A methionine in one helix of the target, bacterial V-type ATP synthase subunit F, lay where two helices of an 84-residue minibinder met it side by side. All structures and outcomes here come from computer prediction, and none has been tested in the lab.

Target sequence: MSYNKLAAIGEWSTVFPLKTMGIDEYPVQEIDDIPKLLRNLALSKEFGIIFVQENLLEQIEEVIAEFADKDLPAIILIPSVSGSEKLGVSIIRNTMKKAAGRDIMAEEGE

Starting binder: NKIIKEIEELDEEDFEIFDPELDNLKNVDEEERPALIKIAVDTIEKAIEVLSETKDEGQKQFIEYLKRALLVALYKLYYKKNNQ

Folding the sequences together gives this model.
Amino acid sequence: MSYNKLAAIGEWSTVFPLKTMGIDEYPVQEIDDIPKLLRNLALSKEFGIIFVQENLLEQIEEVIAEFADKDLPAIILIPSVSGSEKLGVSIIRNTMKKAAGRDIMAEEGE
Amino acid sequence: NKIIKEIEELDEEDFEIFDPELDNLKNVDEEERPALIKIAVDTIEKAIEVLSETKDEGQKQFIEYLKRALLVALYKLYYKKNNQ
């Protein structure tokens, strides 16, 4: 019932190999509204980890923020293969550190 | 076994990359934890198999990265309670 599956959203060429690995794949060519899909997957409580190709980041930043303070699901950005500089790894590293690094809001009120 | 060997090959950089997002797996209820462990183990084993057959360097890098994320996830799911 809860958080016992894995999902991946990305280009067909990126997510194609994941199908044989038992991951629920969502190729972007089949998705009309990627932010809505991601939000629905997260709200379903079916997926413990959702992988998203990094080139989709600008589209889904708000959804990532919505779930940043939740225990589950974990939304993990996967680097784009086009990157000769591994920019995707750098972006993921920075995003992950910001989302969970420090509790800079510790004295927000209550 | 191969997964234990893979976990031993994780380094500090892998934890720096994945810990922030996967740290919440420590809070998974006991009812859900075994299923998450199982899917992570099964997926890592298939990733190792697929990597040995994949010729496309881009697909290999993507699958390798995903495998490392799942290895950190396993660490959080399986060994977390020893840190508390």
């Amino acid at each position: 019932m809860s958080y016992n599956k894995l999902a991946a959203i990305g280009e067909w060429s990126t997510v194609f190999p994941l199908k044989t690995m038992g991951i629920d794949e969502y190729p972007v060519q089949e998705i009309d509204d990627i932010p809505k899909l991601l939000r629905n997957l997260a709200l379903s409580k079916e997926f413990g980890i959702i992988f998203v190709q990094e080139n989709l980041l600008e589209q889904i930043e708000e959804v990532i923020a919505e779930f940043a303070d939740k225990d589950l699901p974990a939304i993990i950005l996967i680097p784009s293969v086009s990157g000769s500089e591994k920019l995707g790894v750098s972006i993921i590293r920075n995003t992950m550190k910001k989302a969970a690094g420090r509790d800079i809001m510790a004295e927000e009120g209550e | 076994n191969k997964i234990i060997k893979e976990i031993e090959e994780l380094d500090e950089e892998d934890f720096e990359i994945f810990d922030p997002e996967l740290d919440n797996l420590k809070n998974v209820d006991e009812e859900e934890r075994p299923a998450l462990i199982k899917i992570a183990v099964d997926t890592i084993e298939k990733a190792i198999e697929v990597l040995s057959e994949t010729k496309d360097e881009g697909q290999k890098q993507f699958i390798e990265y995903l495998k490392r994320a799942l290895l950190v996830a396993l660490y959080k799911l399986y060994y977390k309670k020893n840190n508390q």

That methionine was M21. Binder helices 3 and 4 covered it and the nearby hydrophobic strand residues L6, F51 and I78, while helix 2 ran past target I76 and R93. Each round made substitutions in the working design, the best binder up to that point.

## Round 1: E16D/L66R

For the E16D/L66R variant, predicted affinity fell sharply relative to the starting design, and no reliable pose emerged. Binder E16, in helix 2, had only grazed target K97, but L66, in helix 4, had rested against target L18 and F51. Burying a charge between those hydrophobic residues was the likelier problem.

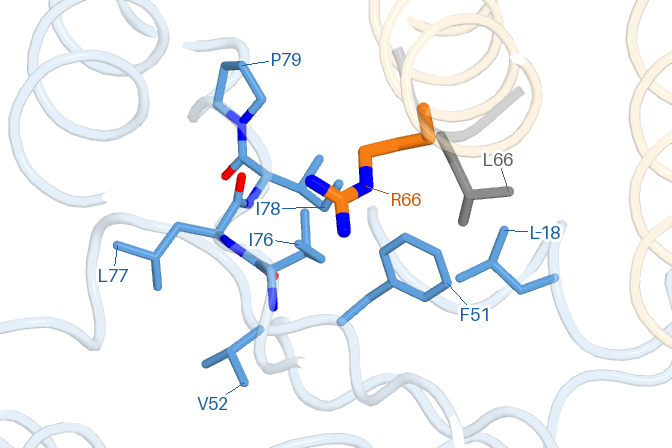
L66R near target L18 and F51, with the variant laid onto the earlier pose (old side chain gray, new one orange, target residues blue). The close-ups each come from a single predicted structure, whose polar contacts are dashed; a bond that most other predictions lack is treated as absent in the text.

## Round 2: E32I/F62L

For modelled binding, E32I/F62L was beneficial, and it became the working design. In helix 3, I32 kept the contact with target Y3 and added L72, although binder L36 lost Y3. In helix 4, L62 retained target T14, L18 and I78 and also reached P79 and V81. Both aliphatic side chains plausibly suited their nonpolar surroundings, but their contributions were not separated.

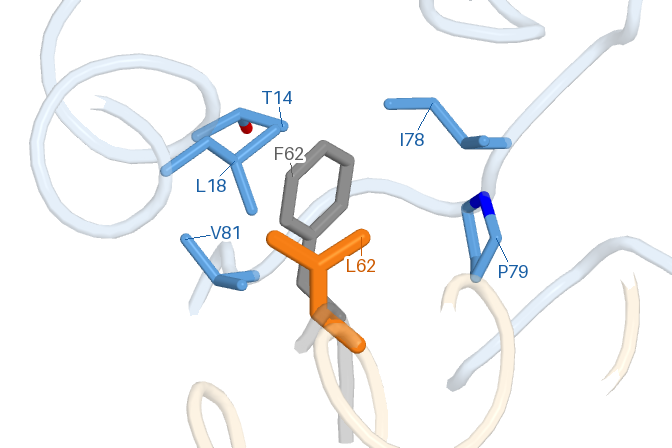
F62L among target T14, L18, I78, P79 and V81.

## Round 3: Q59M/L66V

With Q59M/L66V, computed affinity improved, and both substitutions were carried forward. In helix 4, M59 lay against target P17 as the glutamine had, offering the proline ring a greasier partner. V66 kept target L18 and F51 and added M21, so a smaller hydrophobe evidently fitted there. Either could have supplied the gain.

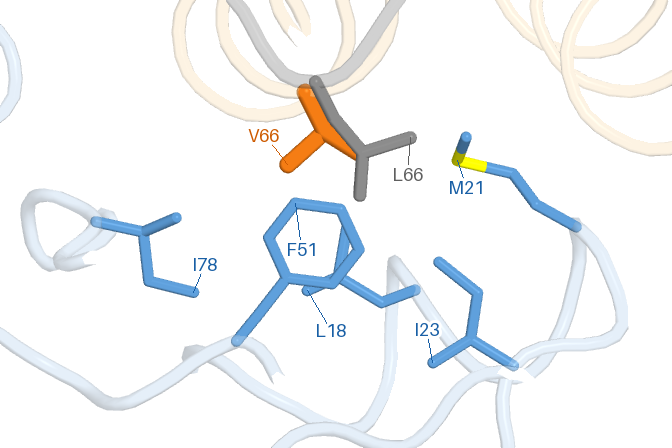
L66V beside target L18, M21 and F51.

## Round 4: L22I/L36K

L22I/L36K greatly loosened the binder's predicted grip, leaving no trustworthy pose. Binder L22, in helix 2, had touched target I76, and L36, in helix 3, had sat against target G48 and L72. A charged lysine in that nonpolar spot seemed the harsher change, though isoleucine's different branching may also have mattered.

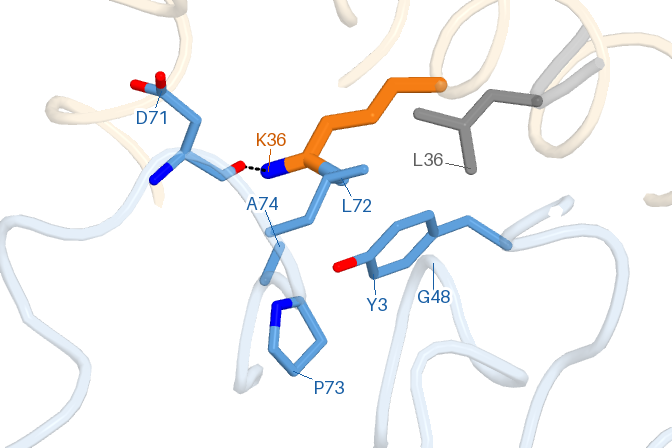
L36K near target G48 and L72.

## Round 5: N24E/Q61Y

In terms of predicted binding, N24E/Q61Y was a step backward. In helix 2, position 24 left target D71 for A74 and a hydrogen bond to the I75 backbone, while binder L22 slid from target I76 to A68. In helix 4, Y61 lost even the glutamine's faint contact with target S84 and E85. The new helix 2 contacts apparently did not repay what was given up.

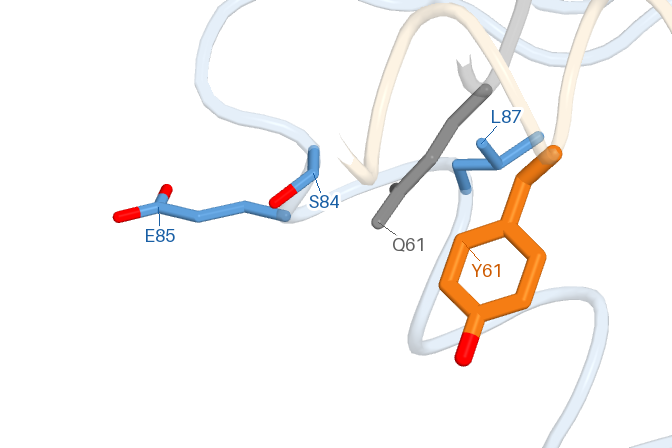
Q61Y near target S84, E85 and L87.

## Round 6: I7V/T43A

The binder bearing I7V/T43A was predicted to perform like the working design, which stayed in place. Position 7, in helix 1, had no lasting target contact either way. In helix 3, T43 had touched target L6, M21 and I23, whereas alanine reached only M21. Binder I63 and L70 also lost contacts, yet the thinner packing carried no evident cost.

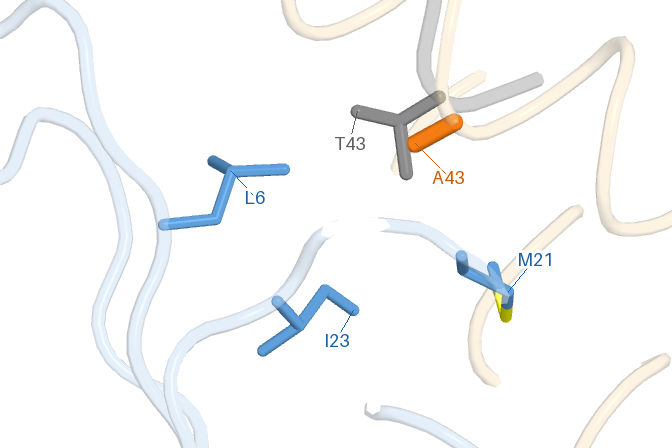
T43A facing target L6, M21 and I23.

## Round 7: E21D/K46R

For the E21D/K46R variant, expected affinity stayed level, and it was not adopted. Binder E21, in helix 2, had skimmed the target strand from A74 to I76, and aspartate settled against I76. In helix 3, R46 leaned on target M21 as the lysine had. Both substitutions preserved charge, which may explain the indifference.

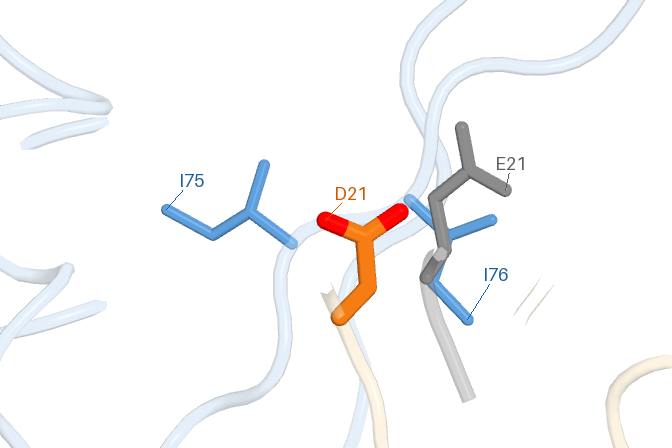
E21D beside target I75 and I76.

## Round 8: E21D/L62G

For predicted binding, E21D/L62G was very harmful. Binder D21 again met target I76, but G62 lost all of leucine's contacts with target T14, L18, I78 and P79, and the pose moved. Since E21D had been tolerated in round 7, glycine was the probable cause: it would both empty a hydrophobic pocket and destabilize helix 4.

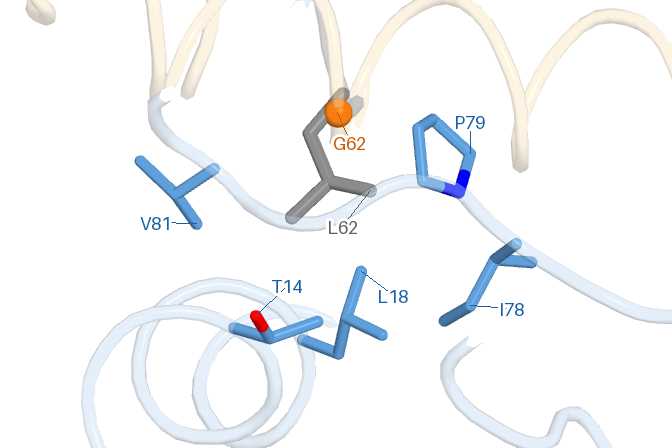
L62G amid target T14, L18, I78, P79 and V81.

## Round 9: M59I/Y65S

With M59I/Y65S, modelled affinity worsened. Binder I59 still touched target P17. Y65, also in helix 4, had covered target I78 and P79, but serine kept only P79. Losing the ring's broad surface probably hurt more than binder E21's new contact with target I75 helped.

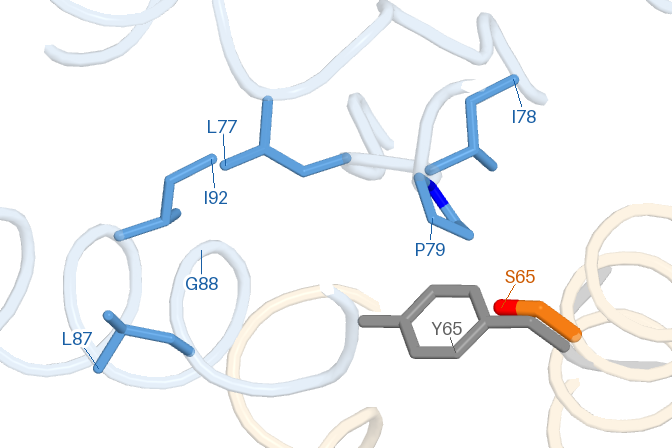
Y65S near target I78, P79 and I92.

## Round 10: F18L/N27Q

F18L/N27Q loosened the binder's computed hold. F18, in helix 2, had lain against target I76, and leucine found no stable partner. Position 27, further along that helix, merely brushed target D71 with either amide. The phenyl ring's reach therefore looked like the important loss.

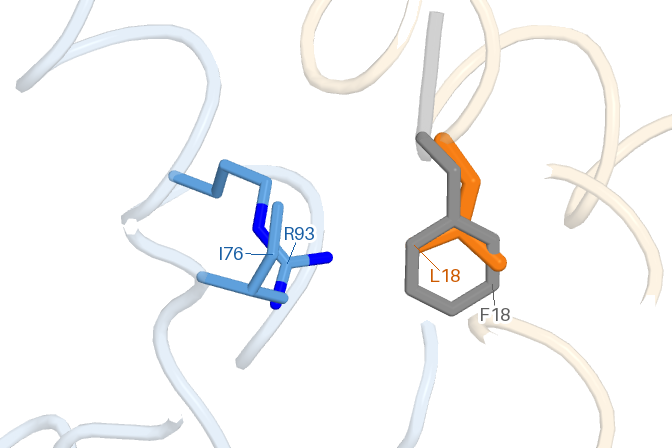
F18L near target I76 and R93.

## Round 11: L22V/Q61R

L22V/Q61R was a setback for predicted binding. Binder position 22 traded target I76 for A68, and R61 made fuller contact with target S84. Binder L25 and N27 gained hydrogen bonds to target D71. Helix 2 had rearranged much as in round 5, which also altered position 61, but neither round isolated the cause.

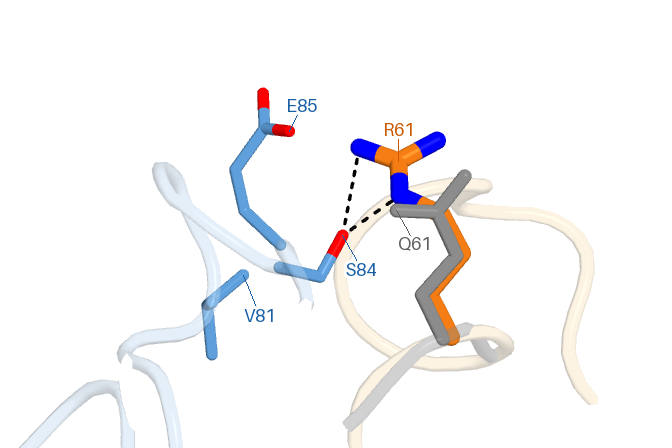
Q61R near target V81, S84 and E85.

## Round 12: N24D/L62F

The N24D/L62F binder underperformed the working design in the prediction. D24 placed a negative charge next to target D71, where repulsion would be expected. Restoring F62 kept leucine's partners and added target V81, and binder Y65 gained a hydrogen bond to the target L77 backbone, while L70 lost target L6. Either the charge pairing or the bulkier ring could have been responsible.

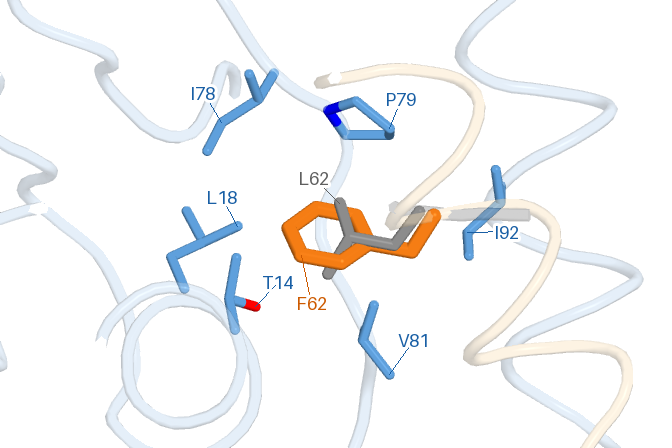
L62F among target T14, L18, I78, P79 and V81, with the old binder laid onto the new pose.

## Round 13: A35S/A69S

For A35S/A69S, predicted affinity held steady, and the working design was unchanged. In helix 3, A35 had only skirted the target's N-terminus, and serine added a hydrogen bond to the backbone of S2. That bond was probably too exposed to water to be worth much. In helix 4, S69 stayed as loosely against target F51 and I76 as alanine had.

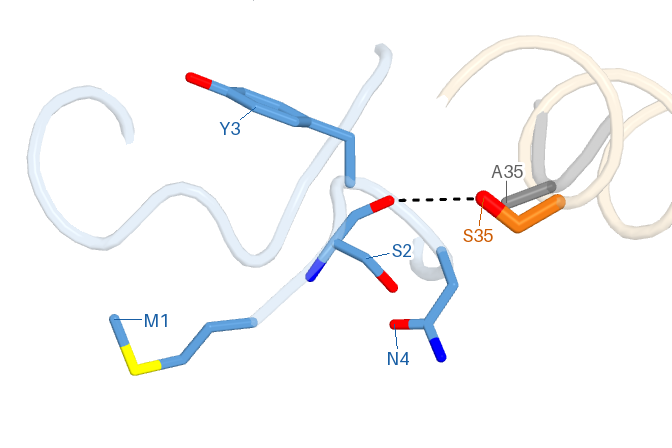
A35S beside target M1, S2, Y3 and N4.

## Round 14: T43A/M59I

For computed binding, T43A/M59I was inconsequential and was not kept. Binder A43 retained only faint contact with target L6 and M21. I59 touched target P17 and V81, while binder loop residue D56 came near the like-charged target E85. Tolerance of M59I here pointed further toward Y65S as the cause in round 9.

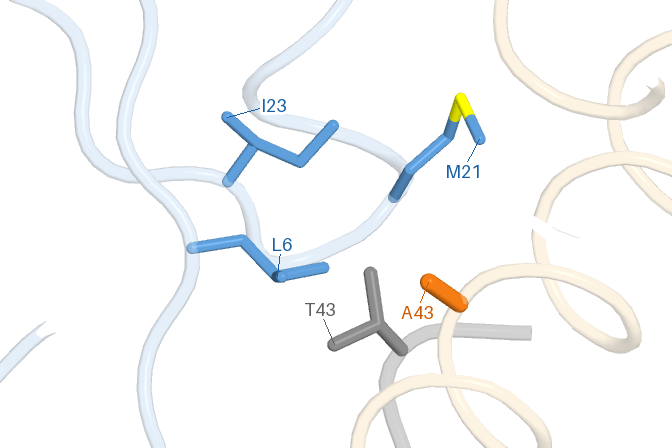
T43A opposite target L6, M21 and I23.

## Round 15: E16K/T43I

With E16K/T43I, modelled affinity was maintained, so the working design stood. Binder position 16 had no persistent partner with either charge. I43 touched the same target L6, M21 and I23 as threonine, while binder I39 lost target L6. Extra hydrophobic bulk at 43 seemed to buy nothing.

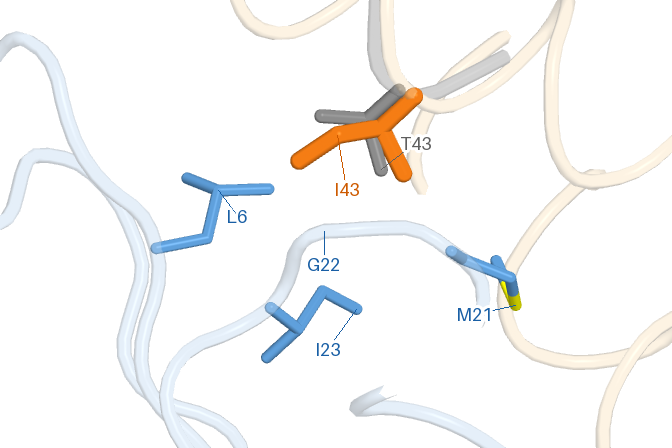
T43I against target L6, M21 and I23.

## Round 16: E21Q/L22V

E21Q/L22V tightened the binder's predicted grip and became the working design. Where glutamate had only skimmed the target strand, Q21 nestled against I76 and A100 and hydrogen-bonded to the L77 backbone. V22 kept target I76, unlike in round 11. Binder E13 and I17 also gained contact with target R93, and E16 formed a salt bridge with K97.

A neutral amide is cheaper to bury than a carboxylate and can donate a hydrogen bond, so Q21 plausibly seated helix 2 better. It was never tested without V22, however.

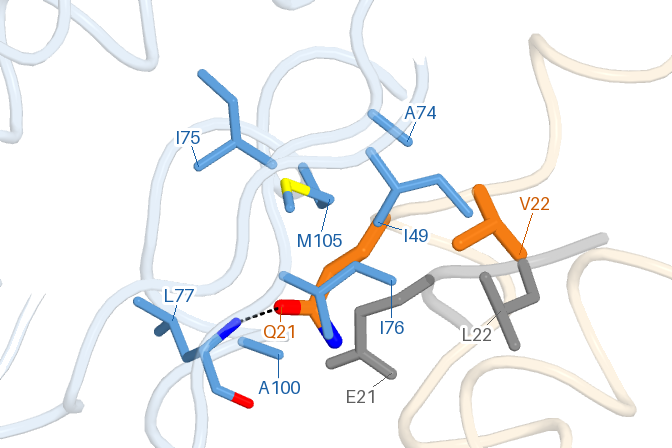
E21Q/L22V beside target I76, L77 and A100.

## Round 17: P20L/L62K

In terms of expected binding, P20L/L62K was a large step backward. In helix 2, L20 reached target I92, where proline had made no regular contact. K62 kept target T14, added P17 and hydrogen-bonded to the backbone of P79 and S80, but abandoned L18 and I78. Binder E16 and I17 also lost target K97. Polar bonds seemed a poor substitute for filling the pocket, although P20L may have contributed.

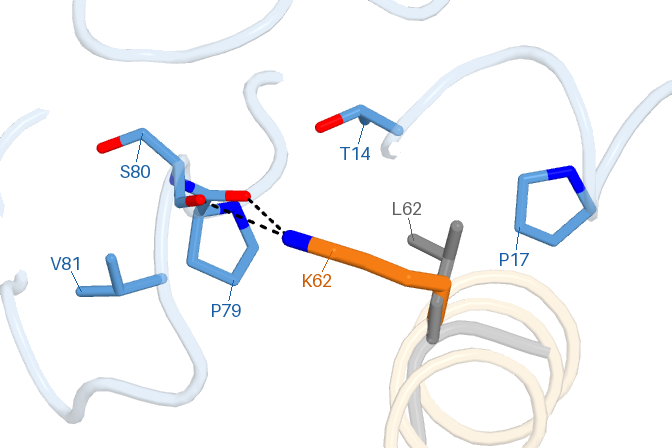
L62K near target T14, P17, P79 and S80, with the old binder laid onto the new pose.

## Round 18: Y65E/A69F

The binder bearing Y65E/A69F was predicted to do far worse than the working design. E65 lost the tyrosine's contacts with target I78, P79 and M96. F69 added target F51 to alanine's I76, but helix 2 lost contacts with target R93 and K97. Glutamate probably suited that nonpolar surface badly, and the new ring may have wedged helix 2 away.

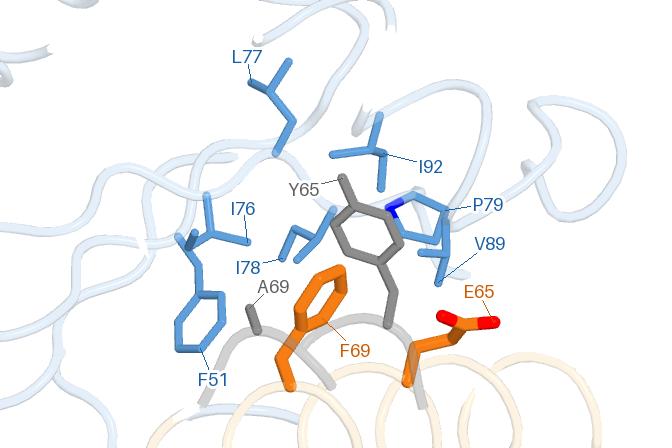
Y65E/A69F near target F51, I76, I78 and P79.

## Round 19: T43A/V50T

For the T43A/V50T variant, predicted affinity stayed about level, and it was not adopted. Binder A43 again touched only target M21, with I63 and L70 losing contacts as in round 6. In helix 3, V50 had grazed target T20, and threonine hydrogen-bonded to it, perhaps merely replacing a bond to water.

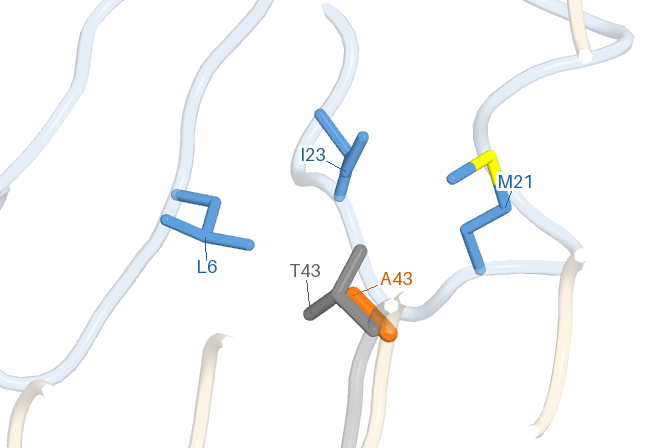
T43A alongside target L6, M21 and I23.

## What this target wants

The best design came from round 16 and carried E21Q/L22V/E32I/Q59M/F62L/L66V. It was predicted to bind far better than the starting binder, with a confidently modelled interface.

Final binder: NKIIKEIEELDEEDFEIFDPQVDNLKNVDEEIRPALIKIAVDTIEKAIEVLSETKDEGMKQLIEYVKRALLVALYKLYYKKNNQ

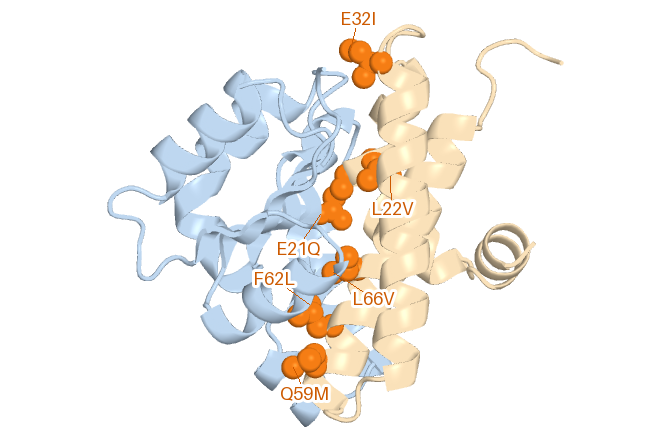
The final complex, with the target pale blue, the binder pale orange and side chains that differ from the start as orange spheres.

Since substitutions came in pairs, these preferences are inferences. Above all, the predictions favored a hydrophobic face on binder helix 4: leucine at 62 among target T14, L18 and I78, tyrosine at 65 over I78 and P79, and valine at 66 against L18, M21 and F51. Binder position 59 accepted methionine or isoleucine beside target P17.

On helix 2, they favored F18 and V22 against target I76, a neutral Q21 bonding to the L77 backbone, and acidic residues facing R93 and K97. On helix 3, they favored nonpolar I32 and L36 near target Y3, G48 and L72. Binder position 43 tolerated alanine, threonine or isoleucine, and new hydrogen bonds from 35 or 50 brought no evident gain.

The predictions argued most strongly against charges at binder positions 36, 62, 65 and 66, and against glycine at 62. Smaller side chains at 18 or 65, acids at 24 near target D71, and bulkier residues at 61 or 69 also appeared only in variants predicted to bind more weakly.